Designing a minibinder against a GIY-YIG nuclease family protein

The site on this GIY-YIG nuclease family protein from Bacillaceae poses a problem of mixed chemistry. Greasy leucine, isoleucine and proline side chains lie among acidic residues and exposed backbone groups, spread over helix, strand and loop. A binder has to cover the nonpolar surface without leaving polar groups stranded. Every structure and binding verdict here comes from computation rather than experiment.

Target sequence: MENDKTLLENLIKEVENILPANPKYELYSEQWYVNAPDVAGCYFVWEGEHLVYIGETGNLRKRMRDLKNTLNHTLRRKIGSAMFSYHPEYKPASSKRKFTETIEQGITNYCKTHLTVSYIPLTIGRKEVEETFLNRNPKPKYNSPSYRRGV

Starting binder, 73 residues: SEVERQIHRTKATLRNVGISLRYARRYLARLEASPPSKKNERRKKETRKAIRKKEKLEKKLEKKLARLEAQAQ

The predicted pose of the binder on its target:
Amino acid sequence: MENDKTLLENLIKEVENILPANPKYELYSEQWYVNAPDVAGCYFVWEGEHLVYIGETGNLRKRMRDLKNTLNHTLRRKIGSAMFSYHPEYKPASSKRKFTETIEQGITNYCKTHLTVSYIPLTIGRKEVEETFLNRNPKPKYNSPSYRRGV
Amino acid sequence: SEVERQIHRTKATLRNVGISLRYARRYLARLEASPPSKKNERRKKETRKAIRKKEKLEKKLEKKLARLEAQAQ
């Protein structure tokens, strides 16, 4: 029997080996969430070949839909603070408040133009995979703490 | 073509499910070799459920791939 450390190391190695070949779906394209299965897993948001966000979820299909709504997922909130914090209309968003329509449109255009998503169906081990990617240096851009947390 | 694109996506998903099943099965075997506890029994139950769900998904994807490959002939 392999110990838990060896099992996880093998899982991470397999994930890293398969990720570059996994299909990437342009965010908010017509088909971007249709192939996501109704199971737990990890998802990876890319800007070109650069990993910019890693997450885990109990349900990949539901989580993919959440990525479109500033109220439902932190990704859009992180993009807004990273790219639009100097905009005259900028106020931080939350689960209760979106950005202004101008800023929301800017985030949508950025996502459509520059971001893709891929995923791995994975129930057992998904939190450990996420943690491993979050502990990399540098951490993915949109997983980094906001200035609001780090003043 | 669209059929070829669907074949590619289906094969990739099957590879991913294979990784998930291989890990979950080895994890379950480790739990089964460990002393029983209330927490350990909960983890076994959750792991068995996850394996069954992925096996159903695997079978569904295998059938889909067979249909797509027949269409590509």

The binder meets the site mainly through its first helix, with support from its second. Each variant is built on and compared with the template, the best design so far. Mutations are always in the binder, and the target's residues are marked as such.

1. Would a variant with Ile19 to Val and Ser20 to Gln be preferred over the template? No, the template is predicted to bind far better. In the first helix, Val19 keeps the contacts with target Glu14 and Ile18, and Gln20 adds a hydrogen bond to the backbone of target Pro121. However, binder Arg9, Ala12 and Asn16 all lose contacts, suggesting that the helix sits less well.

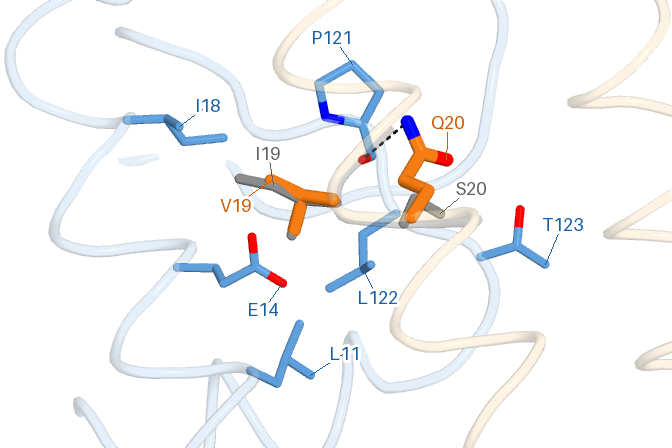
Ile19 to Val and Ser20 to Gln near target Glu14, Ile18 and Pro121, with old side chains gray, new ones orange and target residues blue. Each close-up shows one of several predicted models, with close polar atoms joined by dashes; only those that persist from model to model count as bonds in the text.

2. Suppose someone swaps in Ser20 to Gln and Ala24 to Leu: is that an upgrade? No, it is a large predicted downgrade. Gln20 again bonds to the backbone of target Pro121, and Leu24 touches target Ile124 as alanine does, but binder Arg30, Ala50 and Lys54 lose contacts. Both variants so far share Gln20, which may be too long for this spot.

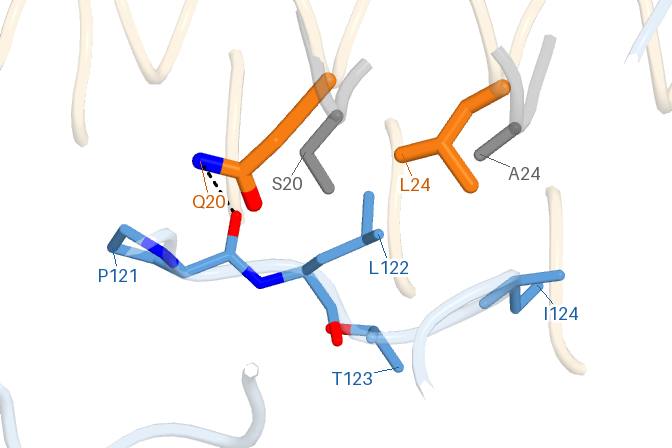
Ser20 to Gln and Ala24 to Leu beside target Pro121 through Ile124.

3. Is the effect of Asn16 to Ala and Val17 to Phe on affinity positive, negative or null? Positive, in the prediction. Ala16 gives up a hydrogen bond to target Asn22 but stays against target Pro121, while Phe17 extends to target Pro37. Binder Ser20 now bonds to the backbone of target Pro121 and Thr123, perhaps because alanine lets the helix settle closer, though neither mutation can be credited alone. This variant becomes the template.

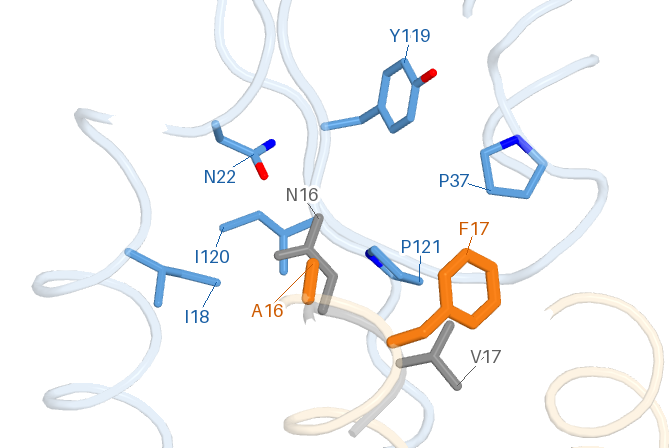
Asn16 to Ala and Val17 to Phe with target Asn22, Pro37 and Pro121.

4. Do Arg9 to Asp and Ser20 to Tyr strengthen the binder's hold? No, predicted binding is far weaker, and the binder cannot be placed reliably. In the template, Arg9 lies against target Pro23 and Tyr25, and Ser20 bonds to the target's backbone. A bulky ring may not fit in place of serine, but without a trustworthy structure that is a guess.

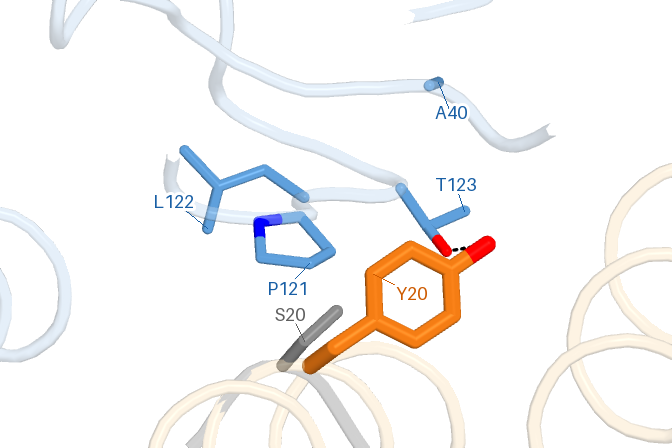
Ser20 to Tyr near target Pro121, Leu122 and Thr123.

5. Do Tyr23 to Phe and Lys64 to Ile make the binder stickier? No, it is predicted to be less sticky. Phe23 still covers target Leu7 and Leu11, but lacks the hydroxyl that bonds to target Glu14 in this template. Position 64, in the second helix, has no lasting target contact with either residue, so the ring change is the likelier cause.

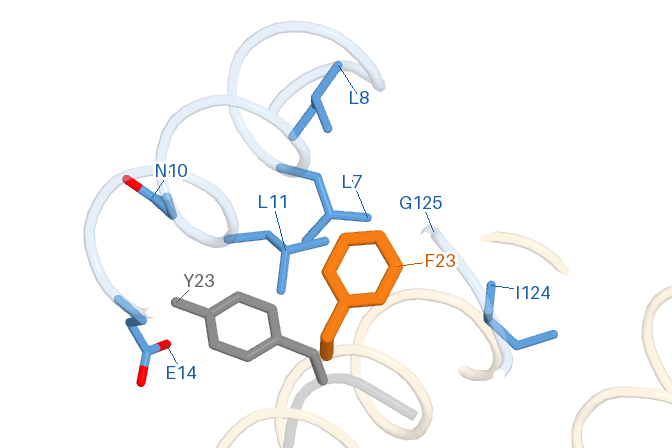
Tyr23 to Phe among target Leu7, Leu11, Glu14 and Ile124.

6. Do Ala12 to Leu and Ala16 to Val improve recognition of the target? No, modelled recognition worsens sharply. Position 12 trades target Pro23 for target Ile18, and Val16 only grazes target Pro121, where alanine rests firmly. The added bulk may hold the helix off the surface, and valine is also a poorer helix former.

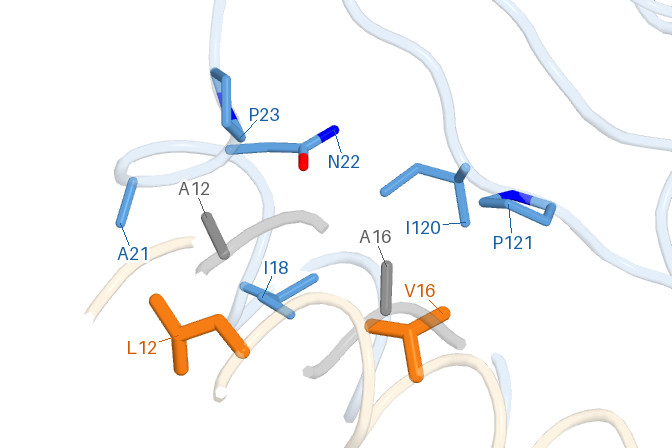
Ala12 to Leu and Ala16 to Val near target Ile18, Pro23 and Pro121.

7. Would a variant with Arg30 to Asn and Lys54 to Leu be preferred? Yes, it is predicted to bind better. Asn30, in the first helix, replaces a salt bridge to target Asp4 with a hydrogen bond. Leu54, in the second, loses lysine's bond to target Thr123 and hardly reaches the target. Meanwhile binder Ser20 gains contact with target Leu122, and binder Tyr23 and Ala24 with target Ile124, so the benefit may lie in better central packing. Both mutations join the template.

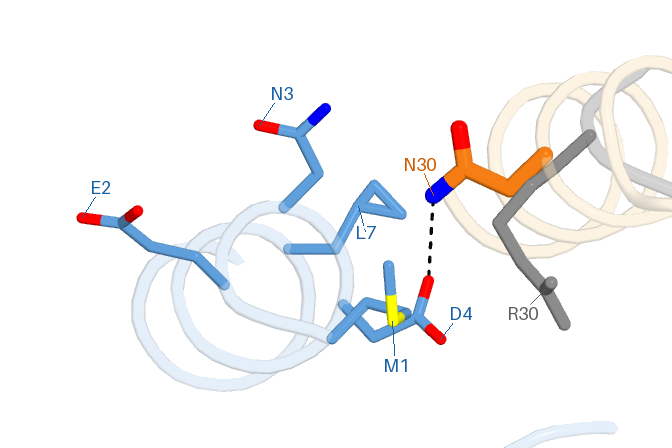
Arg30 to Asn near target Met1, Asp4 and Leu7.

8. Is swapping in Ile19 to Val and Ala50 to Ser an upgrade? No, the prediction is more of a wash. Val19 keeps target Glu14 and Ile18, while Ser50, in the second helix, keeps target Thr123 but loses target Ile124. That valine is tolerated here points further to Gln20 as the trouble in the first variant. The template stays.

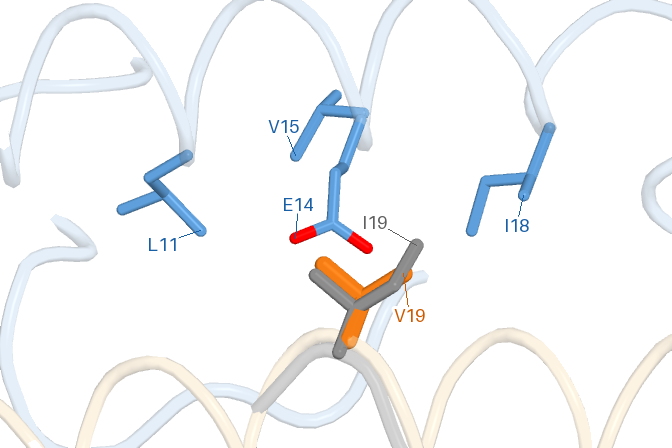
Ile19 to Val facing target Glu14 and Ile18.

9. What is the effect of Ala16 to Gln and Ser20 to Ile on affinity? Strongly negative, as computed. Gln16 bonds to target Asn22 but leaves target Pro121. Ile20 touches target Ile120 and Leu122, yet has no hydroxyl to keep serine's backbone bond. Binder Arg22 also loses its salt bridge to target Glu14, consistent with larger residues displacing the helix.

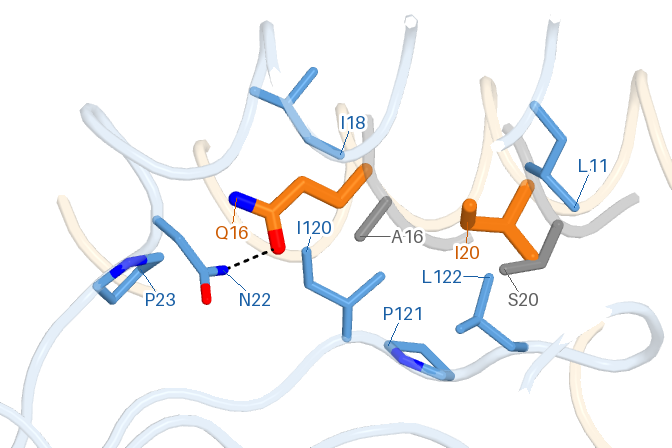
Ala16 to Gln and Ser20 to Ile near target Asn22, Ile120, Pro121 and Leu122.

10. Do Ala16 to His and Lys53 to Val strengthen the hold? No, predicted binding gets weaker. His16 bonds to target Asn22 and adds contact with target Ile120, while binder Ser20 shifts its backbone bond from target Pro121 to Thr123. In the second helix, Val53 loses lysine's contacts with target Asp38 and Val39. Either mutation could be responsible.

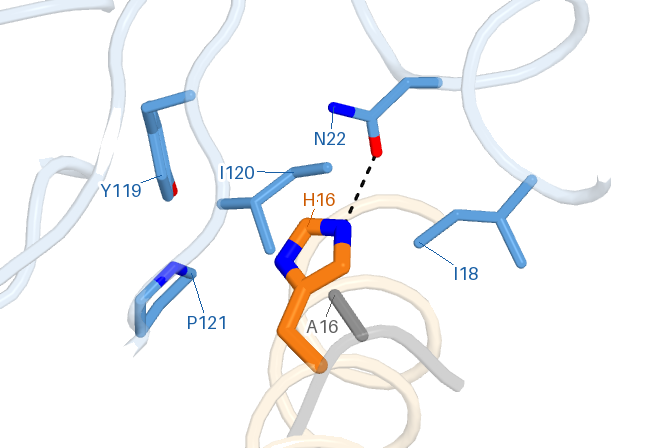
Ala16 to His with target Asn22, Ile120 and Pro121.

11. Do Ala24 to Tyr and Tyr27 to Phe make the binder stickier? No, it is expected to be about equally sticky. Both positions stay against target Ile124, and Tyr24 also reaches target Leu122 and bonds to the backbone of target Thr123. Contacts lost by binder Ser20, Ala50 and Leu57 may offset those gains. Neither mutation is kept.

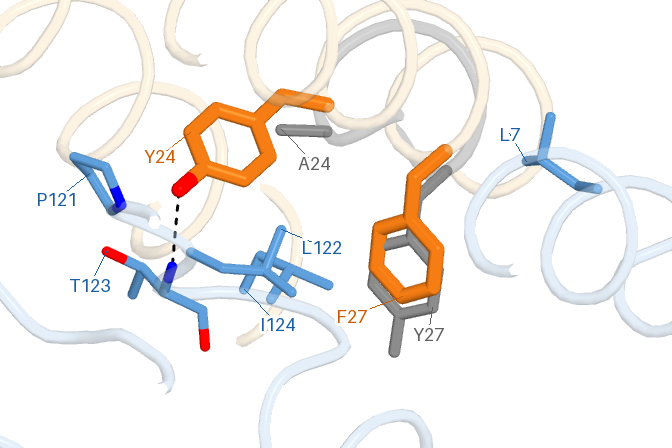
Ala24 to Tyr and Tyr27 to Phe around target Leu122, Thr123 and Ile124.

12. Do Ser20 to Glu and Tyr23 to Arg improve recognition? No, predicted recognition is much worse. Glu20 hydrogen-bonds to target Thr123 and Arg23 forms a salt bridge with target Glu14, but the binder shifts and position 23 leaves target Leu7 and Ile124. Charges are costly to pull out of water, and the new bonds probably cannot repay that cost and the lost ring.

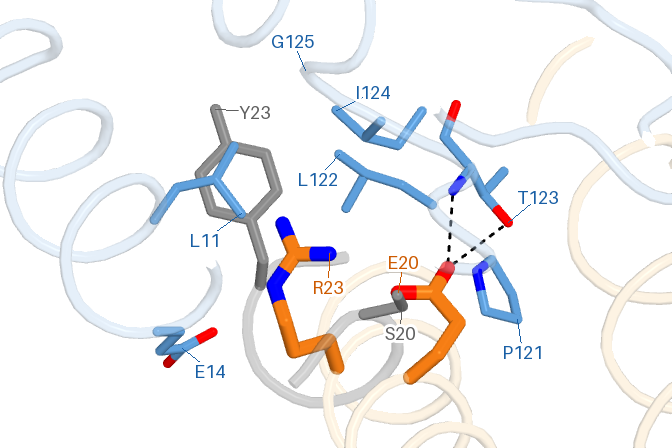
Ser20 to Glu and Tyr23 to Arg near target Leu11, Glu14, Thr123 and Ile124.

13. Would a variant with Ile19 to Tyr and Tyr23 to Trp be preferred? No, the model favors the template by a wide margin. Both rings keep their predecessors' partners, and Trp23 adds a bond to the backbone of target Ile124. Yet binder Ser20 loses target Leu122 and binder Asn30 loses its bond to target Asp4, which may reflect crowding.

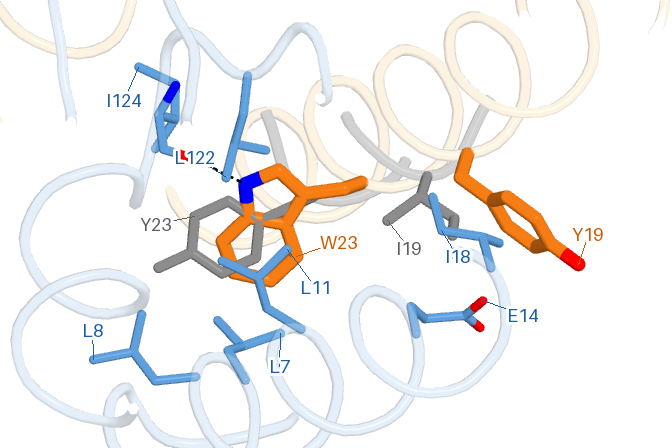
Ile19 to Tyr and Tyr23 to Trp among target Leu7, Leu11, Ile18 and Ile124.

14. Suppose Tyr23 to Trp comes with Thr47 to Phe: is that an upgrade? No, it is a large modelled downgrade. Trp23 trades target Ile124 for target Asn10, while Phe47, in the second helix, adds target Thr123 to its contact with target Ile124. Binder Ser20 and Asn30 suffer the same losses as in the previous variant, implicating the shared tryptophan.

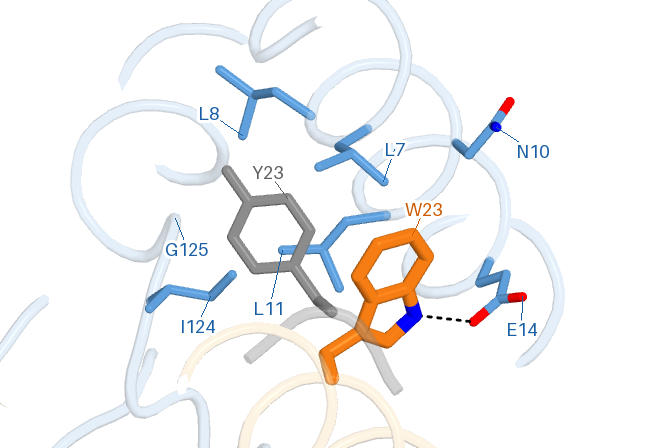
Tyr23 to Trp near target Leu7, Asn10, Leu11 and Ile124.

15. Is the effect of Ala16 to Arg and Tyr23 to Phe positive, negative or null? The predicted effect is strongly negative. Arg16 spreads widely, bonding to target Asn22 and the backbone of target Tyr119, and Phe23 keeps tyrosine's nonpolar partners. Binder Ala24 and Ala50 lose target Ile124. The contacts alone explain little, though both positions have featured in earlier setbacks.

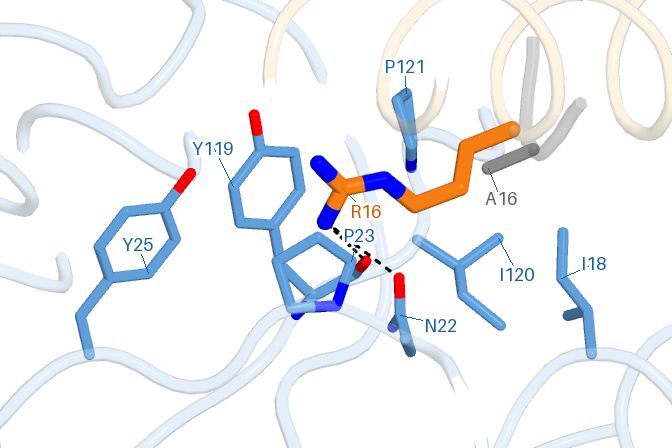
Ala16 to Arg near target Asn22, Tyr119 and Pro121.

16. Do Arg9 to Pro and Phe17 to Ser strengthen the hold? No, predicted binding stays roughly where it was, and the template stands. Pro9 keeps target Pro23 but loses target Tyr25, and Ser17 only brushes target Pro121. Binder His8 and Thr13 pick up contacts with target Pro23 and Pro121 respectively, perhaps compensating. Neither original side chain looks essential.

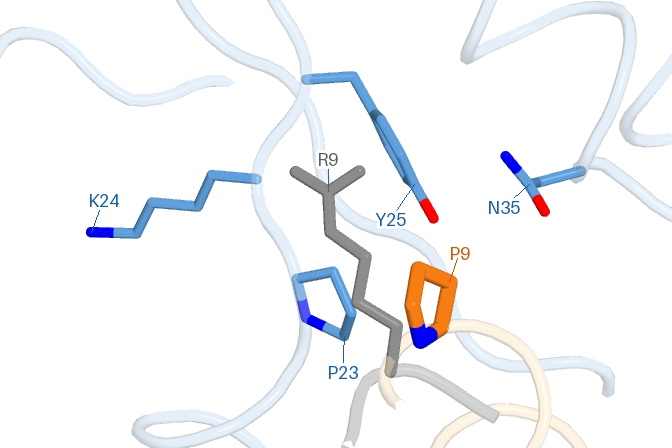
Arg9 to Pro beside target Pro23 and Tyr25.

17. Do Ile19 to Leu and Leu57 to Phe make the binder stickier? No, the model finds it about equally sticky, so the template stays. Leu19 adds target Leu11 and Val15, and Phe57, in the second helix, extends from target Val39 to Pro37 and Asp38. Binder Ala24 and Ala50 lose target Ile124, so packing seems to be redistributed rather than improved.

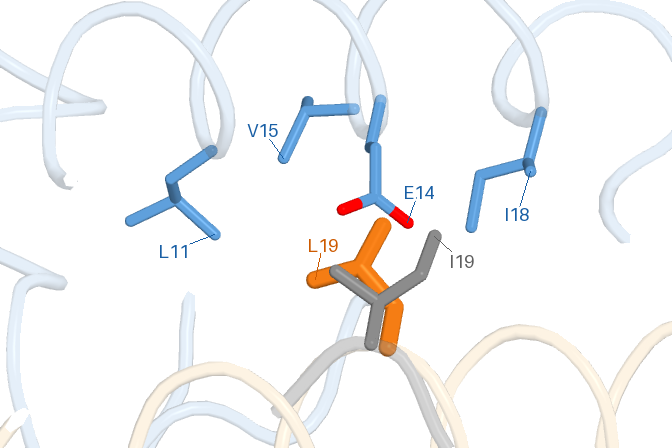
Ile19 to Leu with target Leu11, Glu14, Val15 and Ile18.

18. Do Arg22 to Asp and Lys53 to Leu improve recognition? No, predicted recognition is essentially unaffected, and neither is kept. Asp22, in the first helix, gives up the salt bridge to target Glu14. Leu53 stays against target Val39 but drops the backbone bond to target Asp38. These polar links may be worth little because water competes for them.

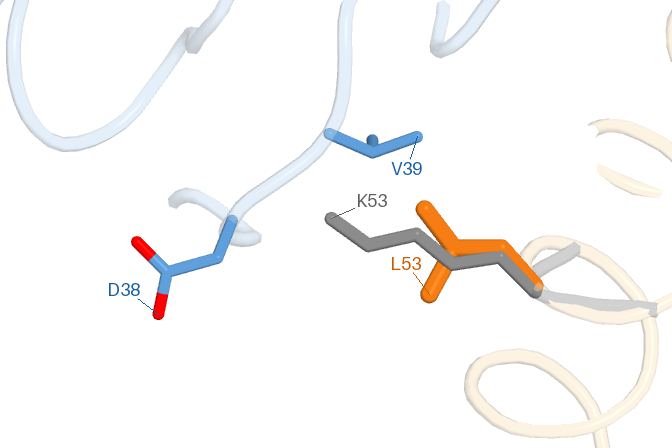
Lys53 to Leu beside target Asp38 and Val39.

19. Would a variant with Phe17 to Ile and Lys53 to Ile be preferred? No, neither it nor the template is predicted to bind better. Ile17 keeps target Pro121, and Ile53 keeps target Val39 while losing the bond to target Asp38. Again that bond seems dispensable when the nonpolar contact survives.

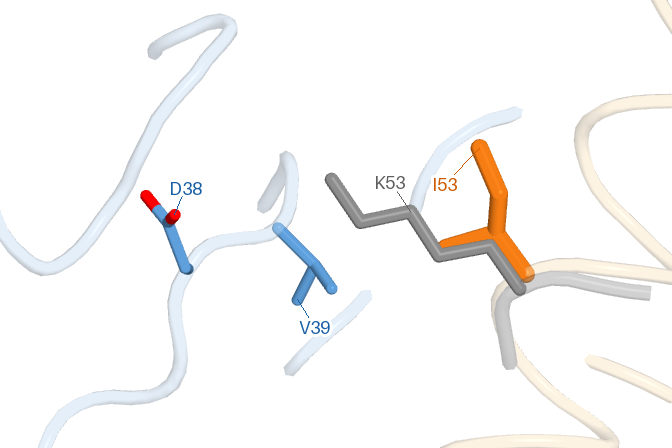
Lys53 to Ile beside target Asp38 and Val39.

The best design overall is variant 7, which carries Asn16 to Ala, Val17 to Phe, Arg30 to Asn and Lys54 to Leu. It is predicted to bind far better than the starting binder, with a confidently modelled interface.

Final binder: SEVERQIHRTKATLRAFGISLRYARRYLANLEASPPSKKNERRKKETRKAIRKLEKLEKKLEKKLARLEAQAQ

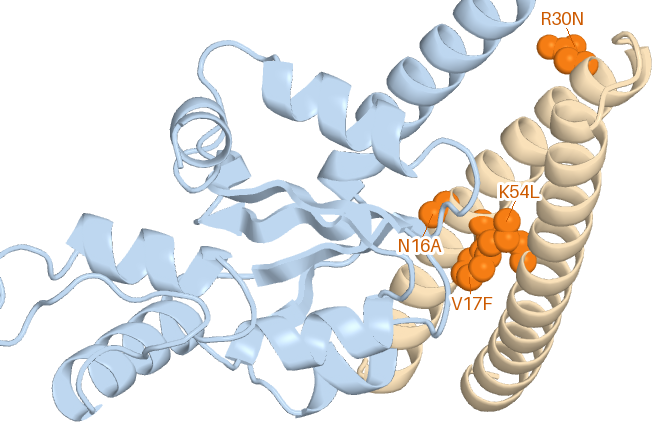
The final complex, with the target pale blue, the binder pale orange and side chains that differ from the start as orange spheres.

What does this target want from a binder? The predictions favor a helix lying close along target Pro121 through Ile124, with binder positions 16, 20 and 23 carrying the interface. They favor alanine at 16, against target Pro121, and serine at 20, whose hydroxyl can bond to the target's backbone. At 23 they favor tyrosine, spanning target Leu7, Leu11 and Ile124. Since mutations come in pairs, these preferences are inferred from recurring patterns.

Around that core, the predictions accept valine, isoleucine or leucine at binder position 19, facing target Ile18, and varied residues at 9, 17, 22, 24 and 57. They favor Asn30 and Leu54 together over the original charged pair, and allow lysine, leucine or isoleucine at 53, against target Val39.

What they disfavor is enlarging binder Ala16 or Ser20, or replacing binder Tyr23 with phenylalanine, tryptophan or arginine. Such variants often gain hydrogen bonds and still lose predicted affinity, so a close fit appears to matter more here than extra contacts.